# Designing a nanobody against a Dyadobacter LuxR-type protein

The target is an HTH luxR-type domain-containing protein from Dyadobacter.

Target sequence: MSENSLLTFLDNNNSWQDLAQLLRLTKREWEVVVLLSRGLGTSDIATIICVEPKSVDNYRCKIAGKLKLKGRNKLFFYCLYNRDMLEQIYRQLLSI

Starting nanobody, numbered sequentially: QVQLQQSGGGLVQAGGSLRLSCAASGRTSTTFYVGWFRQAPGKEREFVGGILIRSGSTTYADSVRGRFTISRDDAKATVYLQMNSLKPEDTAVYYCATFTVEDEEDTYEFEEIWGQGTQVTVSS

In silico complex, binder last:
């Protein structure tokens, strides 16, 4: 995991607000974000975290709302595009 | 709970230097990222720069890059903003702020904490 991905994310005038949105995600929401970033869809995620697919859809709706991402596919592509940055933040959260 | 105490502002001539301090107290091990902001009269608050506490890596807004430097003293839980080559347009109230994150049973406990601000005035 390259530190450059997180530094690139932080190197803009809106980085403070963008980081705050991500830090407000719950532990369960972070699990969903990381799995989306690896290319997994709702049914695969539901199996991995042992919930019903509807529960994963609910998590995705909540995450998209918190990140102000309109549309169902917007979250998936956001997570794919930002995989390295998201995994780097999550690794730091796990080390708390 | 973390609290931030700011110090170091004042009046300085154009071309001069100042160093601002932002001292954290409380559960300082939970601090994740410290940012500096400024707000000039009649303008919106703008980001100046920030530092990732764990790595020490810094980022800066274009308007201050090369003139301002952020550093830290971990033993004192203090972050500094060294401002060099000051210009009248740097006149503003400067704020430090931090995100704190704690691991709780079902969630990460997140807080955004702001210092009270300090006035920096650069005379022409």
């Amino acid at each position: 995991m390259s530190e450059n991905s997180l530094l690139t994310f932080l190197d803009n005038n809106n980085s403070w607000q963008d980081l705050a949105q991500l830090l407000r995600l719950t532990k369960r929401e972070w699990e969903v974000v990381v799995l989306l970033s690896r290319g997994l869809g709702t049914s695969d995620i539901a199996t991995i975290i042992c919930v019903e697919p509807k529960s994963v859809d609910n998590y995705r709706c909540k995450i998209a709302g918190k990140l102000k991402l309109k549309g169902r596919n917007k979250l998936f592509f956001y997570c794919l595009y930002n995989r390295d940055m998201l995994e780097q933040i999550y690794r730091q959260l796990l080390s708390i | 709970q973390v609290q931030l105490q700011q110090s170091g502002g004042g009046l300085v001539q154009a071309g001069g230097s100042l160093r601002l301090s932002c001292a954290a107290s409380g559960r300082t091990s939970t601090t994740f990222y410290v940012g500096w902001f400024r707000q000039a009269p009649g303008k919106e608050r703008e980001f100046v720069g920030g530092i990732l506490i764990r790595s020490g890596s810094t980022t800066y807004a274009d308007s201050v890059r090369g003139r301002f430097t952020i550093s830290r003293d971990d033993a004192k839980a203090t972050v500094y903003l060294q401002m060099n080559s000051l210009k009248p347009e740097d006149t503003a109230v400067y704020y430090c702020a931090t995100f704190t994150v704690e691991d709780e049973e079902d969630t990460y406990e997140f807080e955004e904490i702001w210092g009270q601000g300090t006035q920096v005035t650069v005379s022409s």

All structures and outcomes here are computed predictions, and none has been measured in a laboratory.

## Side chains across the three CDRs

Problem: What happens when the starting binder, the first parent, receives Y33->D + Y108->H?

Solution: Computed binding goes down sharply, and the parent stays. In the parent, Y33 in CDR1 lies against target L10, W16 and L19, while Y108 in CDR3 meets target K27, W30 and L93. The variant has no reliable pose. Smaller, more polar residues probably suit these largely greasy surfaces poorly, though either substitution could be responsible.

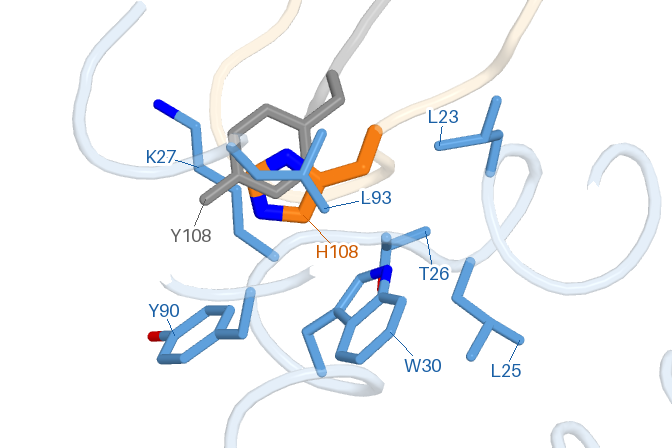
Y108->H, with the variant laid onto the parent's pose, is shown near target K27, W30 and L93, with the old side chain gray, the new one orange and target residues blue. In every panel, a dashed line is a polar contact in that particular model; the discussion ignores those that don't recur across predictions.

Problem: How does R54->K + F110->V compare with the parent?

Solution: It comes out ahead in the prediction and becomes the parent. In CDR2, lysine keeps arginine's hydrogen bond to target S95. In CDR3, valine still touches target L23 and R24 but gives up A20, so a ring appears unnecessary there. Binder Y33 also loses target L19, and binder V101 loses L23. These contacts do not explain the gain.

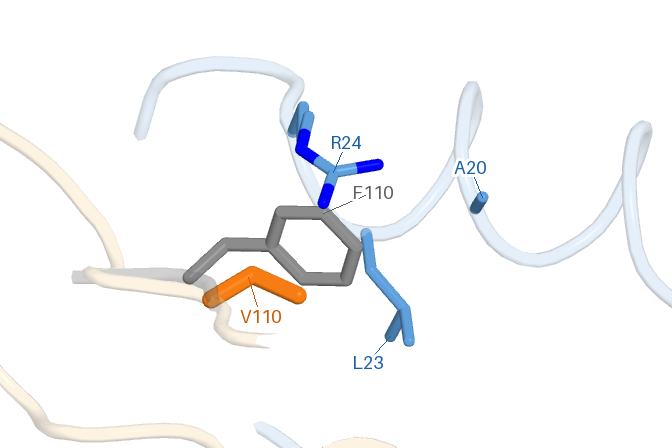
F110->V is shown with target A20, L23 and R24.

Problem: What does F32->K + D106->S do?

Solution: The predicted effect is strongly negative, so the parent is kept. F32 in CDR1 rests on target L19, L23 and Q92, and D106 in CDR3 forms a backbone-to-backbone hydrogen bond with target K27. The variant cannot be placed with confidence. Serine could in principle keep a backbone bond, which makes a charge among the leucines the likelier culprit.

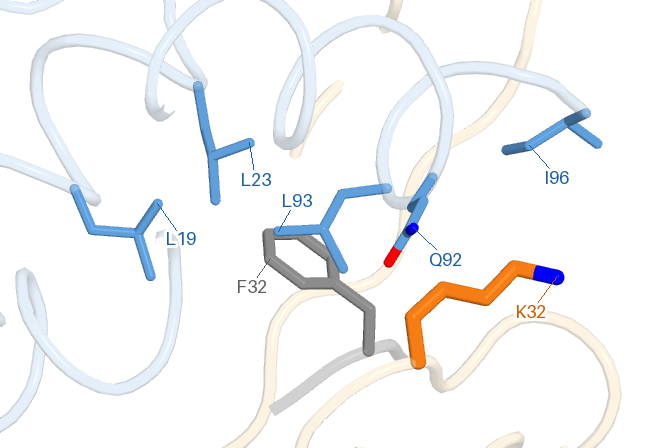
F32->K is shown with target L19, L23, Q92, L93 and I96.

Problem: How does the binder respond to Y33->F + E112->Y?

Solution: The pair is expected to reduce affinity and is dropped. Position 33 keeps target W16 and trades L10 for L19. In CDR3, E112 touches and hydrogen-bonds to target W16, whereas tyrosine contacts A20 and bonds to its backbone. The pose shifts: binder F32 gains target I89, Q92 and L93, while CDR2 loses E3, L6 and L10. Losing the bond to W16 may contribute, but neither substitution is tested alone.

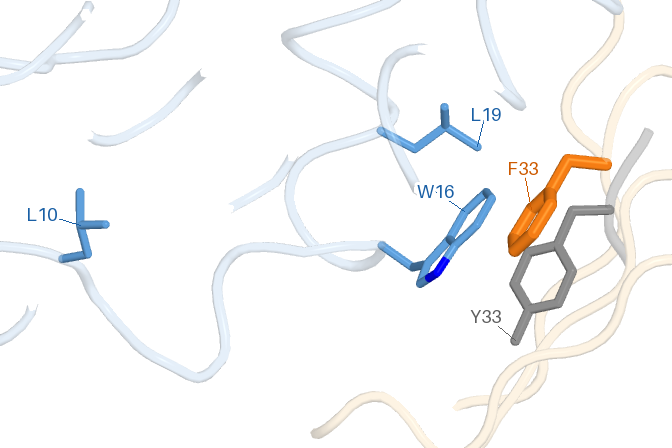
Y33->F is shown with target L10, W16 and L19.

## The edge of CDR2

Problem: What follows from T58->M alone?

Solution: It is predicted to boost binding and is carried forward. Threonine only grazes target L7, and methionine has no lasting target contact, so the effect is presumably indirect. Binder F32 gains target I89 and L93 and a backbone hydrogen bond to Q92, while binder Y33 leaves L10 and binder L52 leaves L6 and L10. The previous variant gains the same F32 contacts yet falls behind, so they alone do not settle the outcome.

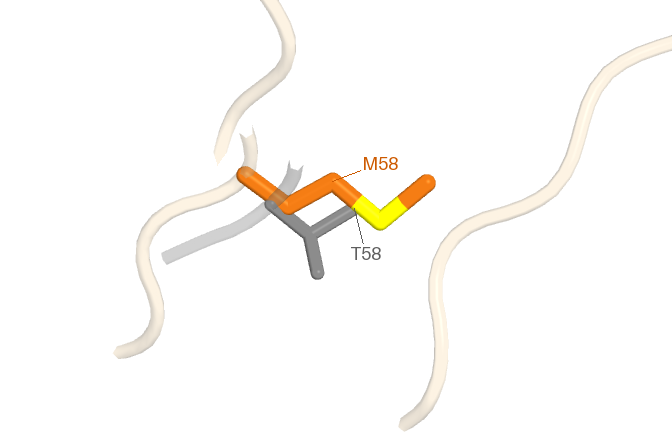
T58->M is shown with the old binder laid onto the new pose and no target residue near enough to draw.

## The middle of CDR3 and residues paired with it

Problem: What is the effect of E104->G + E105->G?

Solution: Computed binding goes up, making this the new parent. Both glutamates bond to target K27 through their backbones. G105 keeps that bond, while G104 has no stable contact. Binder T107 now reaches target T26, and framework F47 reaches target W16. Glycine's flexibility, or less crowding of negative charge, may help the loop settle.

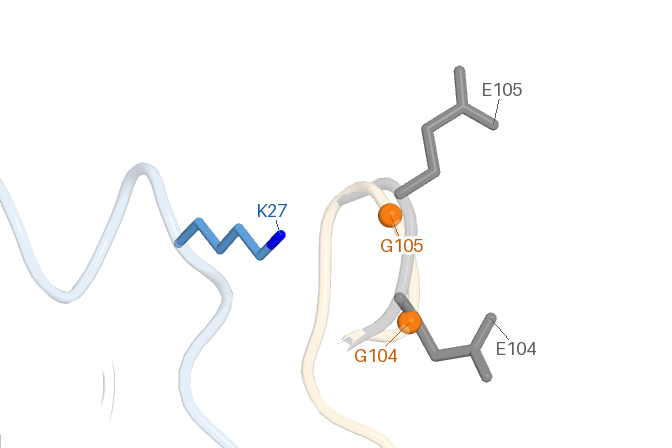
E104->G + E105->G is shown with target K27.

Problem: How does the neighbouring substitution E102->F fare?

Solution: It comes out behind in the prediction and is not kept. Both side chains merely brush target I96, so the contacts leave the decline unexplained. The ring may simply add greasy surface with nothing to bury it against.

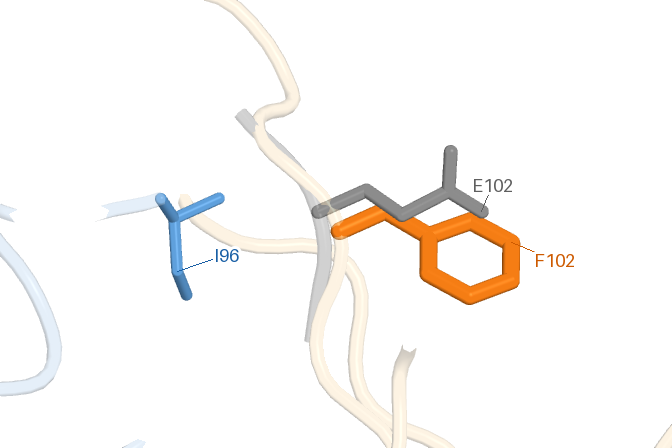
E102->F is shown with target I96.

Problem: One position along, what does D103->I do?

Solution: It is expected to reduce affinity greatly, and the parent stands. Aspartate forms a salt bridge with target K27, whereas isoleucine lies against target I96. Binder F47 loses target W16, and hydrogen bonds from binder K54 to S95 and binder E112 to W16 evidently do not compensate. This single substitution shows that position 103 matters, most plausibly through its charge pairing.

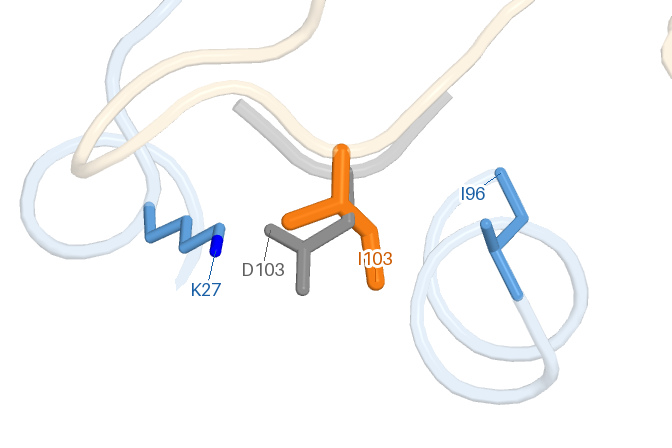
D103->I is shown with target K27 and I96.

Problem: What results from Y33->K + G105->A?

Solution: The predicted effect is negative, and the variant is set aside. Lysine still touches target W16 and L19, but brings a charge to a hydrophobic patch. Alanine loses the backbone bond to target K27, which binder G104 takes up. Binder F47 loses target S15 and W16, and binder L52 loses I89. Either the added charge or a stiffer loop could be at fault.

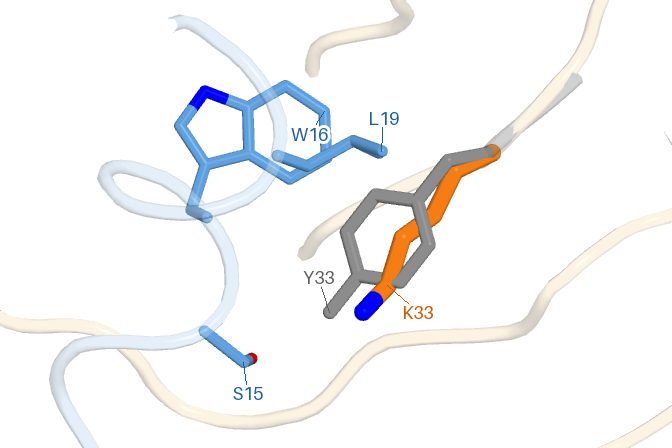
Y33->K is shown with target S15, W16 and L19.

Problem: How does A97->F + D103->V compare?

Solution: It falls far behind in the prediction, leaving the parent in place. A97, at the base of CDR3, sits against target W16, but phenylalanine makes no sustained contact. Valine, like isoleucine, exchanges the salt bridge to target K27 for contact with I96. Binder S55 also loses its hydrogen bond to target Q88. Losing the salt bridge might suffice, so the cost of F97 is unclear.

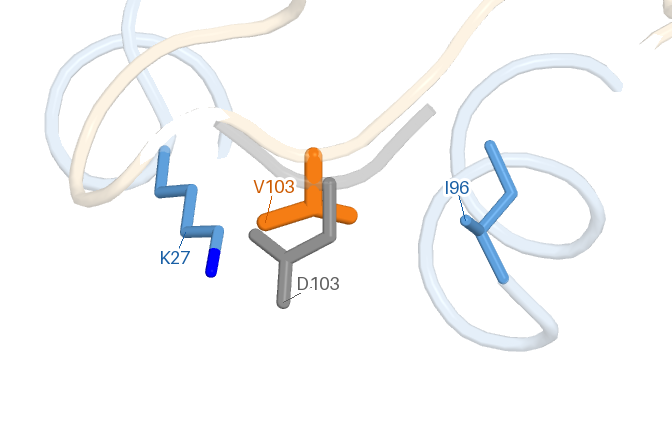
D103->V is shown with target K27 and I96.

## Residues facing target W16, T26, K27 and Q92

Problem: What happens with G35->K + T107->S?

Solution: Computed binding drops steeply, and neither substitution is kept. G35 in CDR1 scarcely touches target W16, while lysine presses against it and hydrogen-bonds to S15. Serine preserves threonine's contact with target T26. However, binder F47 loses target N13 and S15, and binder F32 loses its backbone bond to Q92. The long lysine may gain its contacts by displacing its neighbours.

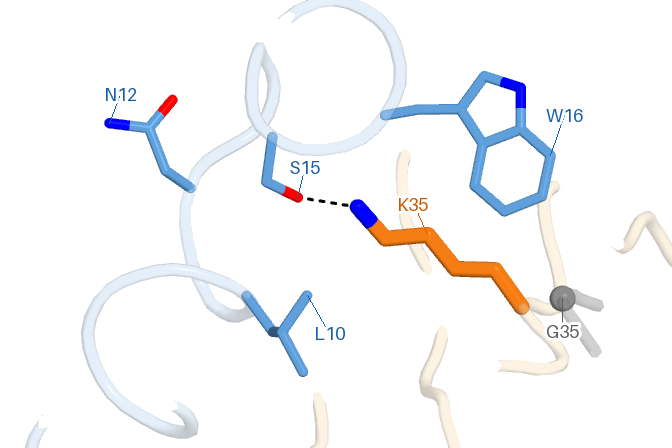
G35->K is shown with target L10, N12, S15 and W16.

Problem: What does I53->T + D106->E change?

Solution: Predicted binding is essentially unchanged, so the parent remains. In CDR2, threonine hydrogen-bonds to target Q92, which isoleucine hardly reaches, but binder L52 loses Q88 and Q92. The gain and losses may cancel. E106 retains the backbone bond to target K27, as suits a contact that does not use the side chain.

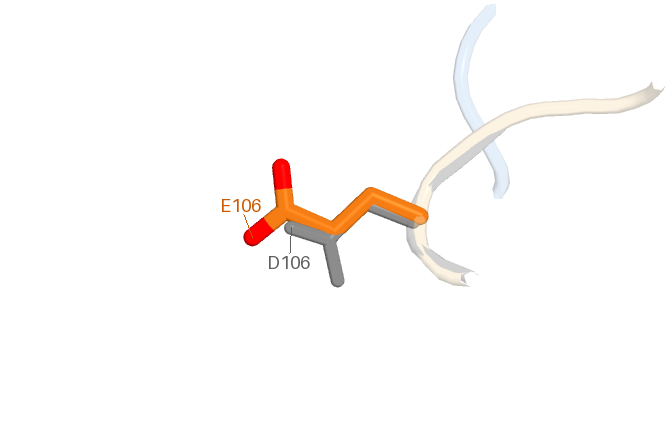
D106->E is shown with no target residue close enough to draw.

Problem: And T107->N on its own?

Solution: The predicted effect is neutral, and threonine stays. Asparagine rests on target T26 just as threonine and serine do. This tolerance for small polar residues suggests, without proving, that G35->K drives the decline in the variant with S107.

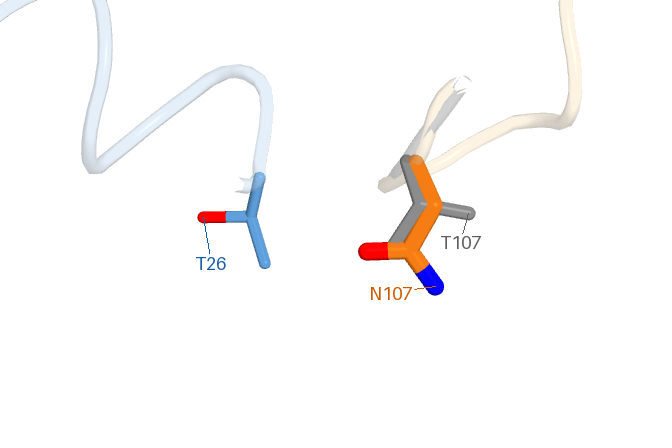
T107->N is shown with target T26.

## The surface around target W16

Problem: What is the result of G35->I + T98->L?

Solution: The pair is predicted to diminish binding severely and is discarded. Isoleucine, like glycine, only skims target W16, and leucine in CDR3 loses threonine's faint contact with it. Binder A97 and F99 both lose W16, and binder S55 loses its bond to target Q88. The added bulk seems to disturb the fit around the tryptophan.

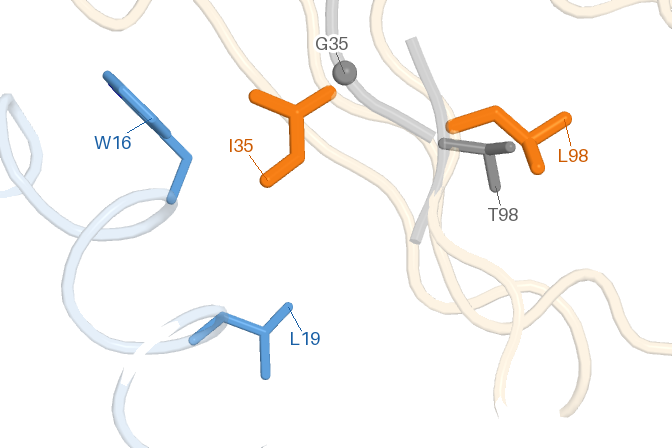
G35->I + T98->L is shown with target W16 and L19.

Problem: How does F32->T + F99->N fare?

Solution: The predicted effect is heavily negative, and the parent is retained. F32 spans target L23, I89, Q92, L93 and I96, whereas threonine just brushes L23 and Q92. F99 covers target W16, L19, A20 and L23, and asparagine keeps only L23. Small polar side chains apparently cannot replace the rings on these hydrophobic surfaces, though their separate costs are unknown.

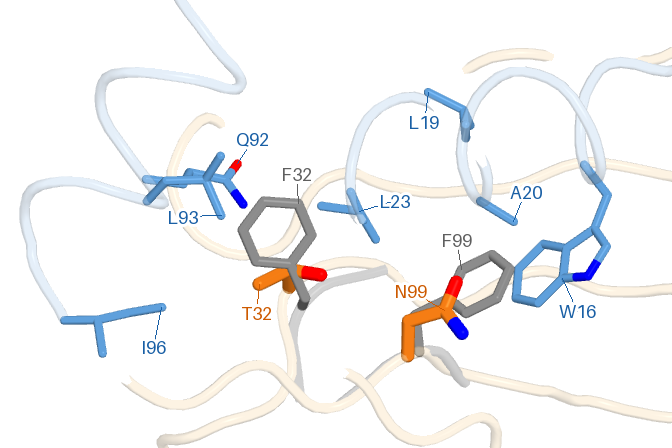
F32->T + F99->N is shown with target W16, L19, A20, L23, Q92, L93 and I96.

Problem: What about A97->L + F99->W?

Solution: Computed binding goes down by a wide margin, so the parent stays. Each larger side chain touches the same target residues as before, but binder Y33 loses target W16 and binder F47 loses N13 and S15. Crowding is a plausible cause: suitable chemistry may still be too big for the space.

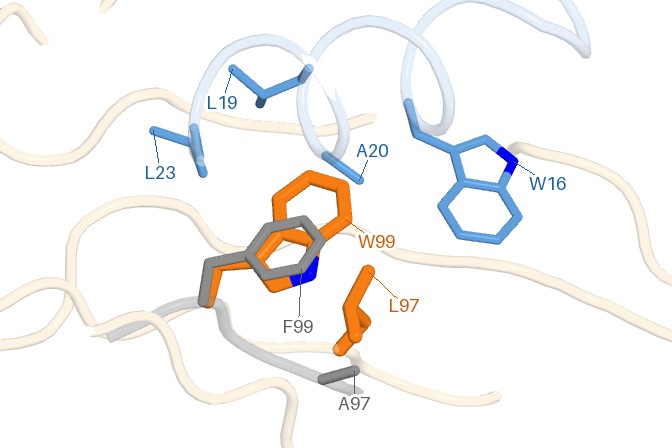
A97->L + F99->W is shown with target W16, L19, A20 and L23.

Problem: What follows from G35->R + D103->N?

Solution: The variant comes out behind in the prediction and is not adopted. Unlike glycine, arginine lies firmly against target W16, and it hydrogen-bonds to S15 and the backbones of L10 and N12. Asparagine replaces the salt bridge with hydrogen bonds to target K27 and the I96 backbone. The pose moves, and binder F32 loses target I89, Q92 and L93. The decline is milder than with I103 or V103, perhaps because a link to K27 survives, though R35 confounds the comparison.

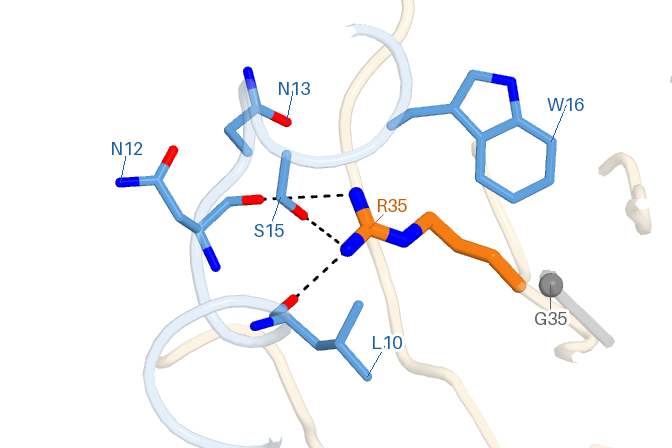
G35->R is shown with target L10, N12, N13, S15 and W16.

## What this target wants from a binder

The best design carries R54->K + T58->M + E104->G + E105->G + F110->V. It comes out far ahead of the start in the prediction, with a confidently modelled interface.

Final sequence: QVQLQQSGGGLVQAGGSLRLSCAASGRTSTTFYVGWFRQAPGKEREFVGGILIKSGSMTYADSVRGRFTISRDDAKATVYLQMNSLKPEDTAVYYCATFTVEDGGDTYEVEEIWGQGTQVTVSS

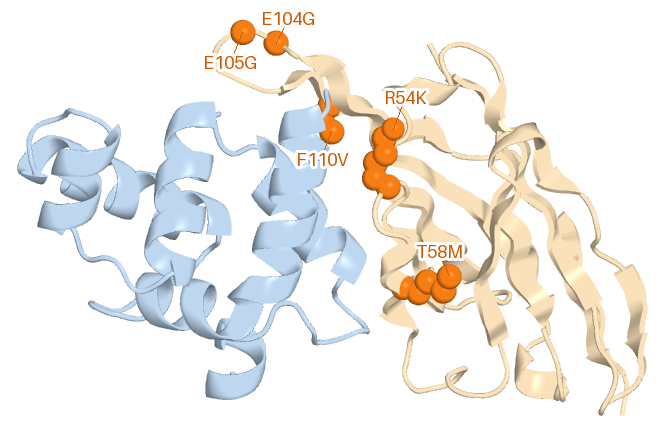
The final complex is shown with the target pale blue, the binder pale orange and side chains that differ from the start as orange spheres.

The predictions favor aromatic cover for the target's hydrophobic helices. Binder F99 and Y33 meet target W16 and L19, F32 meets L23, I89 and L93, and Y108 meets K27 and L93. Binder F37, F47, A97 and E112 also surround target W16, while L52, K54 and S55 engage target Q88 or Q92.

At target K27, the predictions favor aspartate at binder 103, in a loop with glycines at 104 and 105 and backbone bonds from 105 and 106. Valine suffices at binder 110, position 107 accepts threonine or asparagine, and M58 seems to help indirectly.

They disfavor hydrophobic residues at binder 103 and phenylalanine at 102. On the evidence of paired substitutions, they also disfavor charged or small polar replacements for the rings at 32, 33, 99 and 108, and extra bulk at 35 and 97 to 99, where new contacts do not make up for a disturbed fit.